User: The target is a MoaD/ThiS family protein from a Gammaproteobacteria bacterium, and the binder is an antibody Fv.

Target sequence: MAVVILQSDFARRHTGGQTTLEVNASDYGSLLAVLDRRYPGLAVSLGVGMAVAIDGEIFPTPLLQAVGPDSEVHFLPVIGGG

Starting heavy and light chains: VH: QVQLVQSGAEVKKPGSSVKVSCKASGGDDLLLGISWVRQAPGQGLEWMGWIRSPTRKTNYAQKFQGRVIITADESSNTAYMELNSLKSEDTAVYYCAKHEFDLGDGGTYRLTIRPAIWGQGTMVTVSS VL: DIVLTQTPLSLPVSLGDQASISCRSSQSLLGSNGPSNLHWYLQKPGQSPKLLIYKVSNRFSGVPDRFSGSGSGTDFTLKISRVEAEDLGVYFCSQATYNSPVTFGAGTKLELK

Predicted structure:
């Protein structure tokens, strides 16, 4: 199972406070689909103002990126210049 | 606030093993990333390894490969470090530290990590 | 592996002095590792290390603004604008990426003259 890691504030608003979610998926697109079935609307919320890191590497266009059974997928807010 | 509380001091004989515990409380994702770092008397910080609990991935410093085992128990929010075949040179204070994860600056494609919250340390003395 | 070299190893000061501590990386922290993965810790006598500065220049929660960090590439600096007694101890620089070992410099002891 891949593990999705969310920020605490985001999780409080969107997943009932769960910051760590186990997901059975083989790529990013499938991972989003599983998350959206579990929490309707989550895929849209994850697509706004978020960076995606898969196993520590950030992907600007992650849709087809492979996700393994031991993958760690972080969603982190992108904060613009200060 | 996240807190890390470690097990008490230990006195060990050469050739034995020690297992130090690190209990995390006061936050979310308490065992998401835990490093173990030691400090011999009067010396600097020496990183031993880390664990990420949900996936149980580990990374061990080459010096300790084969002697160190880092584990985690999510039900008790406790990480463990076991060091085998102890020598007098292993006399040190052993720290656990919880990682924070962050984006790099603009232009980077990788996450950064850092040990952010540290336990109080566990003195392990190895003497005959 | 990346080696972090700190200078000086010992820095004697008087209270109220400005202090400056250097950390040099054996490899540039630009590019694949990013320039922002260098951090600073203070270990006061008898205490565990505490995070001071992360990602080169960001003060951790509760850290006074007399502490500042700067640098890029291979050369990084921690400055204390006016040293107070509570600032005495050993300062370590550190770097790590998501999948790599954590590295520490050897430390700089800030102590009274």
């Amino acid at each position: 199972m891949a593990v999705v890691i969310l920020q605490s504030d985001f999780a409080r608003r969107h997943t009932g406070g769960q910051t760590t979610l186990e997901v059975n998926a083989s790529d990013y697109g499938s991972l989003l689909a599983v998350l959206d079935r579990r929490y309707p609307g989550l895929a849209v919320s994850l697509g706004v103002g978020m960076a995606v890191a898969i196993d520590g590497e950030i992907f600007p266009t992650p849709l087809l990126q492979a996700v393994g059974p031991d993958s760690e997928v972080h969603f982190l807010p992108v904060i613009g210049g200060g | 606030q996240v807190q890390l509380v470690q097990s008490g001091a230990e006195v060990k004989k050469p050739g034995s093993s020690v297992k130090v515990s690190c209990k995390a409380s006061g936050g979310d994702d308490l065992l998401l990333g835990i490093s173990w770092v030691r400090q011999a008397p009067g010396q600097g910080l020496e990183w031993m390894g880390w664990i990420r609990s949900p996936t149980r991935k580990t990374n061990y410093a080459q010096k300790f490969q084969g002697r160190v085992i880092i584990t985690a128990d999510e039900s008790s929010n406790t990480a463990y470090m076991e060091l085998n075949s102890l020598k007098s040179e292993d006399t040190a204070v052993y720290y656990c530290a919880k990682h924070e994860f962050d984006l790099g600056d603009g232009g980077t494609y990788r996450l950064t990590i850092r040990p952010a919250i540290w336990g109080q340390g566990t003195m392990v003395t190895v003497s005959s | 592996d990346i080696v972090l070299t700190q200078t000086p190893l010992s820095l004697p000061v008087s209270l109220g002095d400005q202090a400056s501590i250097s950390c040099r990386s054996s490899q540039s922290l630009l590019g694949s590792n990013g320039p922002s993965n260098l951090h600073w810790y203070l270990q006061k006598p008898g205490q565990s290390p505490k995070l001071l500065i992360y990602k080169v220049s960001n003060r951790f929660s509760g850290v006074p603004d007399r502490f500042s960090g700067s640098g890029s590439g291979t050369d990084f600096t921690l400055k204390i604008s006016r040293v107070e007694a509570e600032d005495l101890g050993v300062y370590f620089c550190s770097q790590a990426t998501y999948n790599s070992p954590v590295t520490f410099g050897a430390g700089t002891k800030l102590e009274l003259k």

Where does the antibody sit?

Model: It covers a surface of strands and neighboring loops, where the target offers nonpolar side chains such as Ile58 and Leu76 alongside polar Asp55, Glu72 and His74. All structures and binding effects discussed here are computed predictions, with no measurement behind them. Numbering runs sequentially along each chain and follows no antibody scheme.

User: What happens with heavy-chain Phe101Ile + Arg110Lys + Pro115Leu?

Model: This candidate outperforms the start in silico and becomes the running best, with all three CDR-H3 replacements carried forward. Ile101 rests against target His74, as phenylalanine does. Lys110 grazes target Gly56 and Ile58 like the arginine, and also brushes Glu57. Position 115 has no lasting target contact either way. Nearby, heavy-chain Leu111 trades target Leu76 for Ile58. This comparison alone cannot assign the gain to any one replacement.

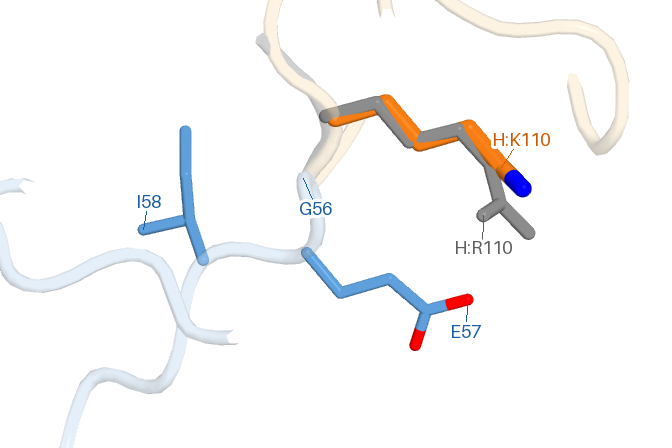
Heavy-chain Arg110Lys is shown with the old side chain in gray, the new one in orange, and target Gly56, Glu57 and Ile58 in blue. These views use one predicted model apiece and draw its polar contacts as dashes; some don't hold up in repeat predictions, and the text doesn't count them.

User: What about heavy-chain Asp102Asn with light-chain Tyr54Asp + Tyr98Lys?

Model: It scores far below the running best and is dropped. Beforehand, light-chain Tyr98 in CDR-L3 lies against target Asp55, Gly56, Glu72 and His74, hydrogen bonding to Glu72 and His74. Heavy-chain Asp102 only skims target Leu76, and light-chain Tyr54, in the framework, has no stable contact. Losing Tyr98 is a plausible cause, but the candidate cannot be placed reliably on the target, so its new contacts are unknown.

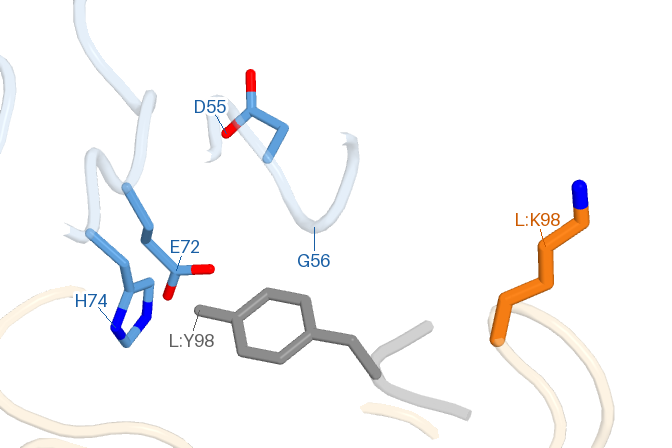
Light-chain Tyr98Lys is laid onto the earlier design's pose, beside target Asp55, Gly56, Glu72 and His74.

User: How does heavy-chain Pro54Arg + Thr55Asn + Tyr109Leu fare?

Model: It is predicted to bind more weakly, so the running best stands. In CDR-H2, Pro54 and Thr55 both lean on target Val3. Arg54 only brushes Val3 and Thr20, while Asn55 keeps the hydrogen bond to target Glu72 but leaves Val3. Leu109 retains the backbone bond to target Ile58 without tyrosine's contact with Pro60, and heavy-chain Lys57 loses its packing against target Asp70. Looser packing overall may explain the decline.

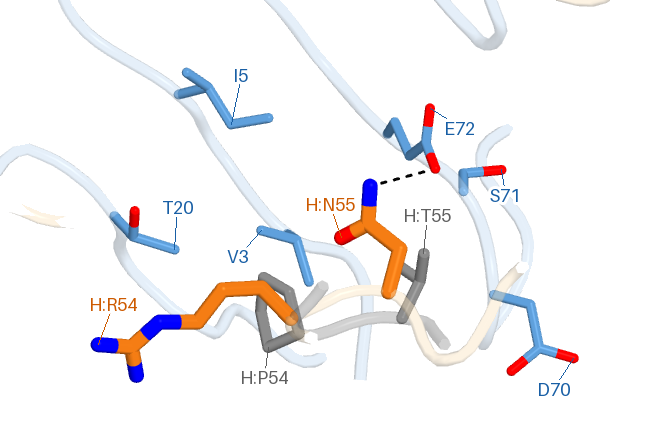
Heavy-chain Pro54Arg + Thr55Asn appears with target residues including Val3, Thr20, Asp70 and Glu72.

User: And heavy-chain Thr55Lys + Tyr109His with light-chain Tyr54Met?

Model: This scores about level with the running best and is not kept. Heavy-chain Lys55 gives up target Val3 and Glu72, instead touching Asp70 and hydrogen bonding to the backbone of Met1 and Pro69. His109 keeps the bond to target Ile58 but loses Pro60, and light-chain position 54 stays uninvolved. Heavy-chain Arg52 and Ile101 also lose packing against target Glu72 and His74, respectively. The gains and losses may cancel.

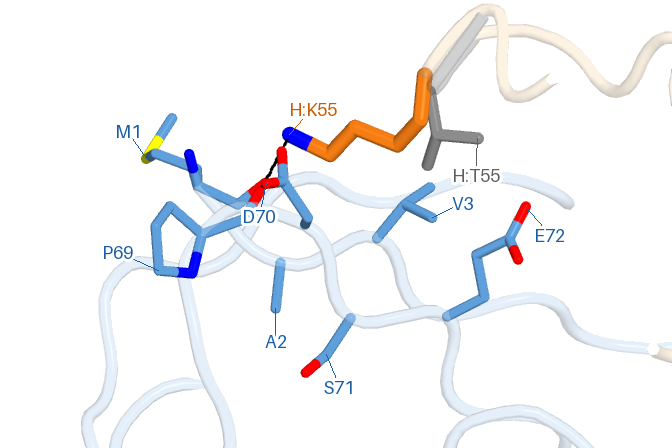
Heavy-chain Thr55Lys is drawn among target residues including Met1, Val3, Pro69, Asp70 and Glu72.

User: What does heavy-chain Tyr109Asp do alone?

Model: Predicted binding is essentially unchanged, and tyrosine stays. Aspartate loses the contact with target Pro60 but preserves the hydrogen bond to Ile58. That bond joins backbone to backbone, which probably explains why such a different side chain is tolerated.

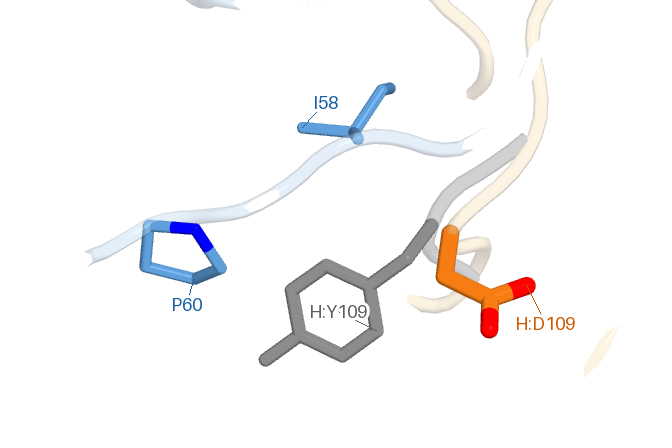
Heavy-chain Tyr109Asp is shown beside target Ile58 and Pro60.

User: How about heavy-chain Ile101His?

Model: The calculation disfavors it, so isoleucine remains. Ile101 sits against target His74, whereas histidine makes only glancing contact with His74 and Leu76. A branched, nonpolar side chain seems to fit here better than a flat, polar ring.

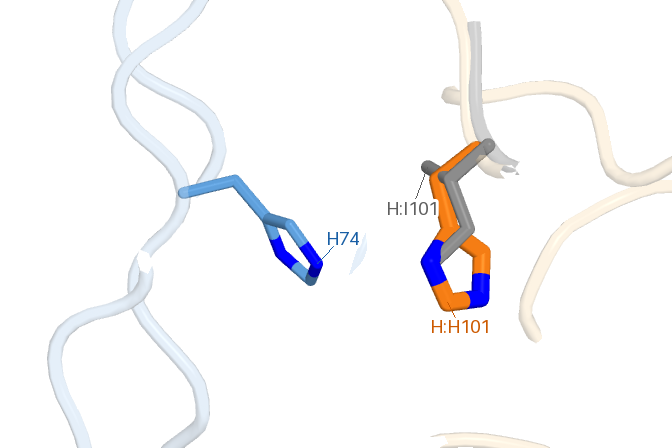
Heavy-chain Ile101His is shown next to target His74.

User: What comes of heavy-chain Tyr109Ser?

Model: It is computed to be roughly neutral and is not adopted. Serine keeps the backbone bond to target Ile58 and gives up Pro60, again suggesting that the tyrosine ring adds little on balance.

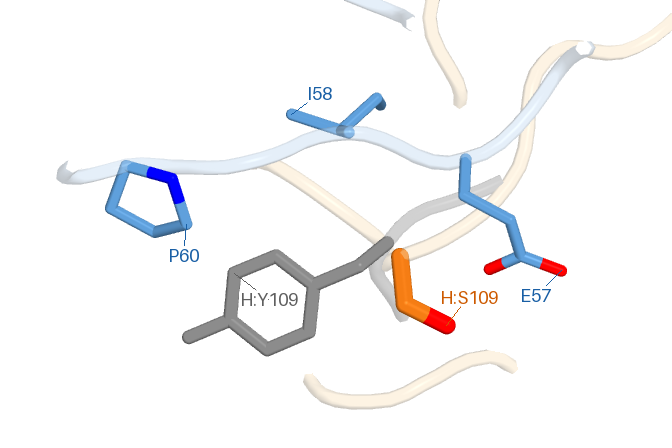
Heavy-chain Tyr109Ser appears with target Glu57, Ile58 and Pro60.

User: And heavy-chain Tyr109Asn?

Model: This candidate is predicted to bind more tightly, and Asn109 joins the running best. It keeps the backbone bond to target Ile58 and loses Pro60, just as aspartate and serine do, so the contacts do not explain its advantage.

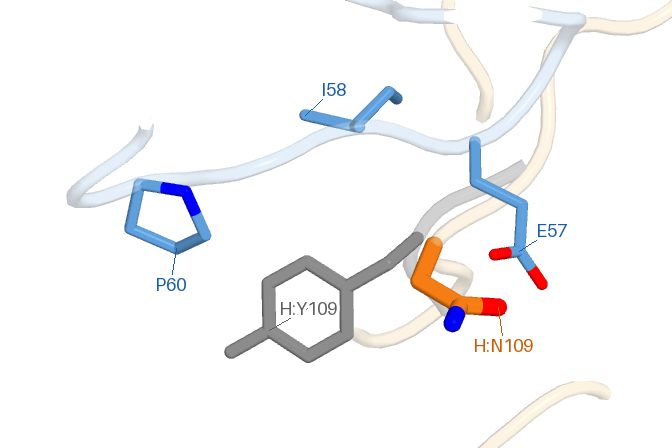
Heavy-chain Tyr109Asn appears with target Glu57, Ile58 and Pro60.

User: What is the effect of heavy-chain Asp102Thr + Thr108Ser + Ile113Val?

Model: In silico it performs about the same as the running best, and none of it is carried forward. Before and after, position 102 skims target Leu76, position 108 skims target Ile58, and position 113 makes no persistent contact. These CDR-H3 side chains appear peripheral to the interface.

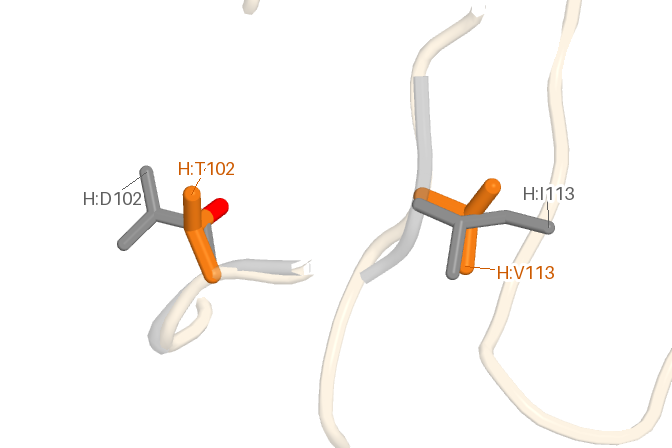
Heavy-chain Asp102Thr + Ile113Val is shown with no target residue near enough to draw.

User: How does heavy-chain Leu32Val + Pro54Val + Leu103Ala compare?

Model: It underperforms the running best in silico and is set aside. Leu103 in CDR-H3 spans a nonpolar patch of target Ala51, Ile58, Leu76 and Val78, of which alanine reaches only Leu76. In CDR-H1, the shorter Val32 loses target Ile5, while Val54 in CDR-H2 keeps target Val3 and adds Thr20. Heavy-chain Asp28 and Asp29 lose their respective hydrogen bonds to target Ser8 and Thr19, though Asp28 gains a salt bridge to Arg12. Shortening the leucines probably costs nonpolar burial, but neither replacement is isolated.

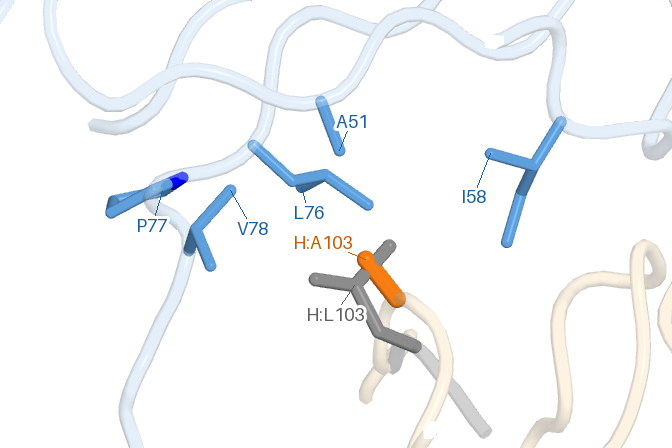
Heavy-chain Leu103Ala is drawn with target Ala51, Ile58, Leu76, Pro77 and Val78.

User: What about heavy-chain Arg52Ser + Ile101Arg + Leu103Tyr?

Model: The combination is computed to be strongly unfavorable and is dropped. Ser52 has a hydrogen bond to target Glu72 in place of arginine's salt bridge and packing. Arg101 forms its own salt bridge to Glu72 and adds a hydrogen bond to its contact with target His74, while light-chain Tyr98 loses its bond to that histidine. Tyr103 keeps the nonpolar patch except target Ala51. Heavy-chain Lys57 and Leu111 also lose packing against target Glu72 and Ile58, respectively. The new polar contacts may disrupt a better arrangement, though no single replacement can be blamed.

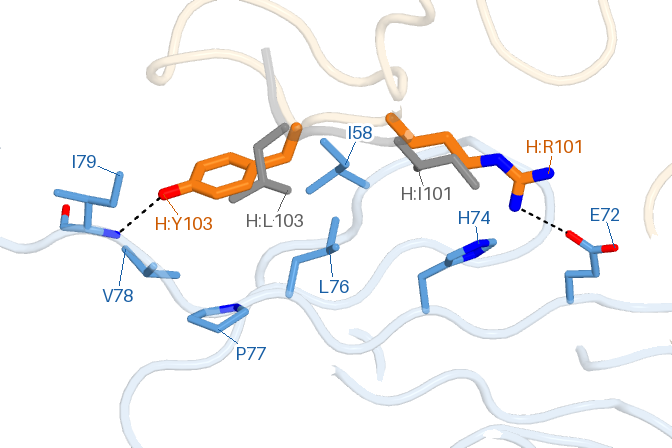
Heavy-chain Ile101Arg + Leu103Tyr is shown among target residues including Ile58, Glu72, His74, Leu76 and Val78.

User: And heavy-chain Leu103Phe by itself?

Model: It scores below the running best, so leucine stays. Phenylalanine still meets target Ala51, Ile58 and Leu76 but misses Val78. Both side chains are hydrophobic, so shape probably matters, with the rigid ring following this patch less closely.

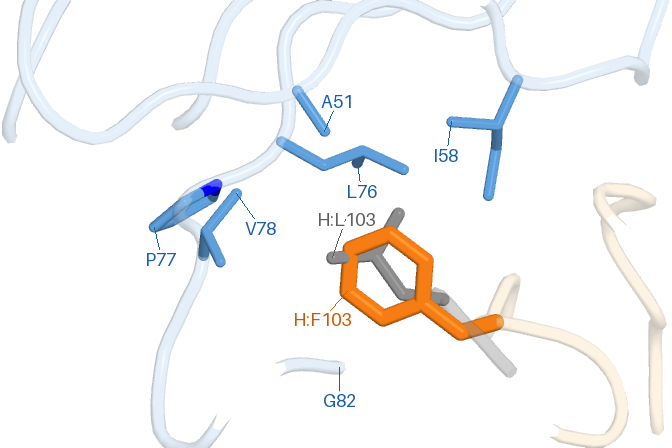
Heavy-chain Leu103Phe is drawn with target residues including Ala51, Ile58, Leu76 and Val78.

User: What does heavy-chain Asn109His do?

Model: The calculation finds little difference, and asparagine is retained. Both make the backbone bond to target Ile58. The tie cautions against reading asparagine's earlier gain as a strict need for that side chain.

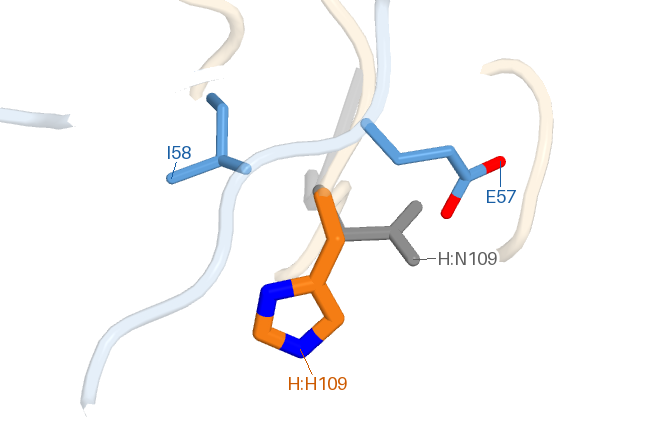
Heavy-chain Asn109His is shown beside target Glu57 and Ile58.

User: How does heavy-chain Ile101Phe fare?

Model: Restoring the starting residue is predicted to weaken binding, so Ile101 stays. In this setting phenylalanine only grazes target His74 and Leu76, where isoleucine rests against His74, and light-chain Tyr98 loses its hydrogen bond to His74. This single replacement suggests that Ile101 contributes to the first candidate's gain, perhaps by suiting the arrangement around that histidine.

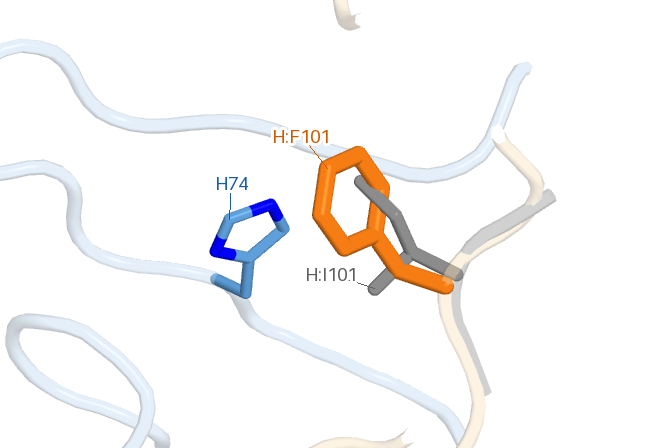
Heavy-chain Ile101Phe is shown next to target His74.

User: What happens with light-chain Tyr98Met?

Model: It is disfavored by the calculation and is not kept. Methionine still touches target Gly56, Glu72 and His74, but loses Asp55 and the hydrogen bonds to Glu72 and His74. Heavy-chain Lys57, Ile101 and Leu103 also lose packing against target Glu72, His74 and Ile58, respectively. Tyrosine's ring and hydroxyl together seem to suit this polar spot better than a flexible, nonpolar chain.

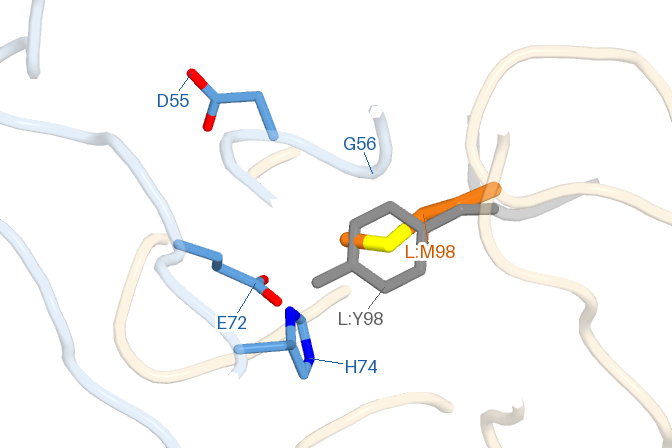
Light-chain Tyr98Met appears with target Asp55, Gly56, Glu72 and His74.

User: Which design is best overall?

Model: The one carrying heavy-chain Phe101Ile + Tyr109Asn + Arg110Lys + Pro115Leu, with the light chain unchanged. It is predicted to bind more tightly than the start, and its interface is modelled with confidence.

Final sequences: VH: QVQLVQSGAEVKKPGSSVKVSCKASGGDDLLLGISWVRQAPGQGLEWMGWIRSPTRKTNYAQKFQGRVIITADESSNTAYMELNSLKSEDTAVYYCAKHEIDLGDGGTNKLTIRLAIWGQGTMVTVSS VL: DIVLTQTPLSLPVSLGDQASISCRSSQSLLGSNGPSNLHWYLQKPGQSPKLLIYKVSNRFSGVPDRFSGSGSGTDFTLKISRVEAEDLGVYFCSQATYNSPVTFGAGTKLELK

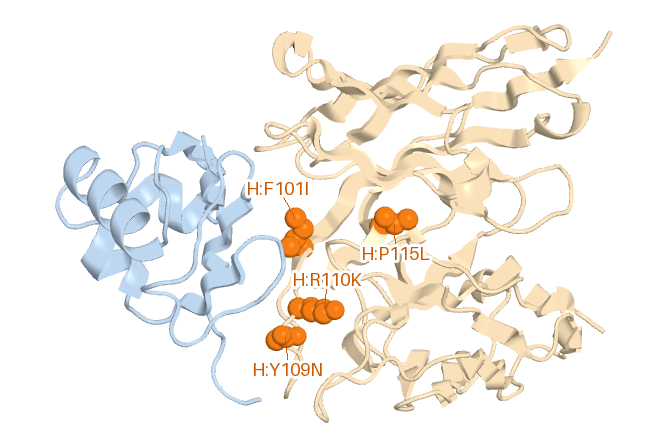
The whole final complex is shown with the target in pale blue, the binder in pale orange, and side chains that differ from the start as orange spheres.

User: What does this target want from a binder?

Model: The predictions favor branched, nonpolar side chains at key CDR-H3 positions: heavy-chain Ile101 against target His74, and Leu103 across target Ala51, Ile58, Leu76 and Val78. They also favor light-chain Tyr98, hydrogen bonded to target Glu72 and His74. Single replacements support each of these choices.

Heavy-chain positions 109 and 111 pair their backbones with target Ile58 and Gly56. Position 109 accepts varied polar side chains, with asparagine favored over tyrosine and about level with histidine.

The best model also keeps heavy-chain Arg52 and Lys57 in salt bridges with target Glu72 and Asp55, and Pro54 and Thr55 on target Val3. Heavy-chain Leu32 covers target Ile5, while Asp28 and Asp29 hydrogen bond to target Ser8 and Thr19. None of these is replaced alone, so their individual worth is less certain.

The predictions argue against the rings tried at heavy-chain 101 and 103, and against giving up light-chain Tyr98. More tentatively, they discourage shortening the contacting leucines or rearranging the charges around target Glu72.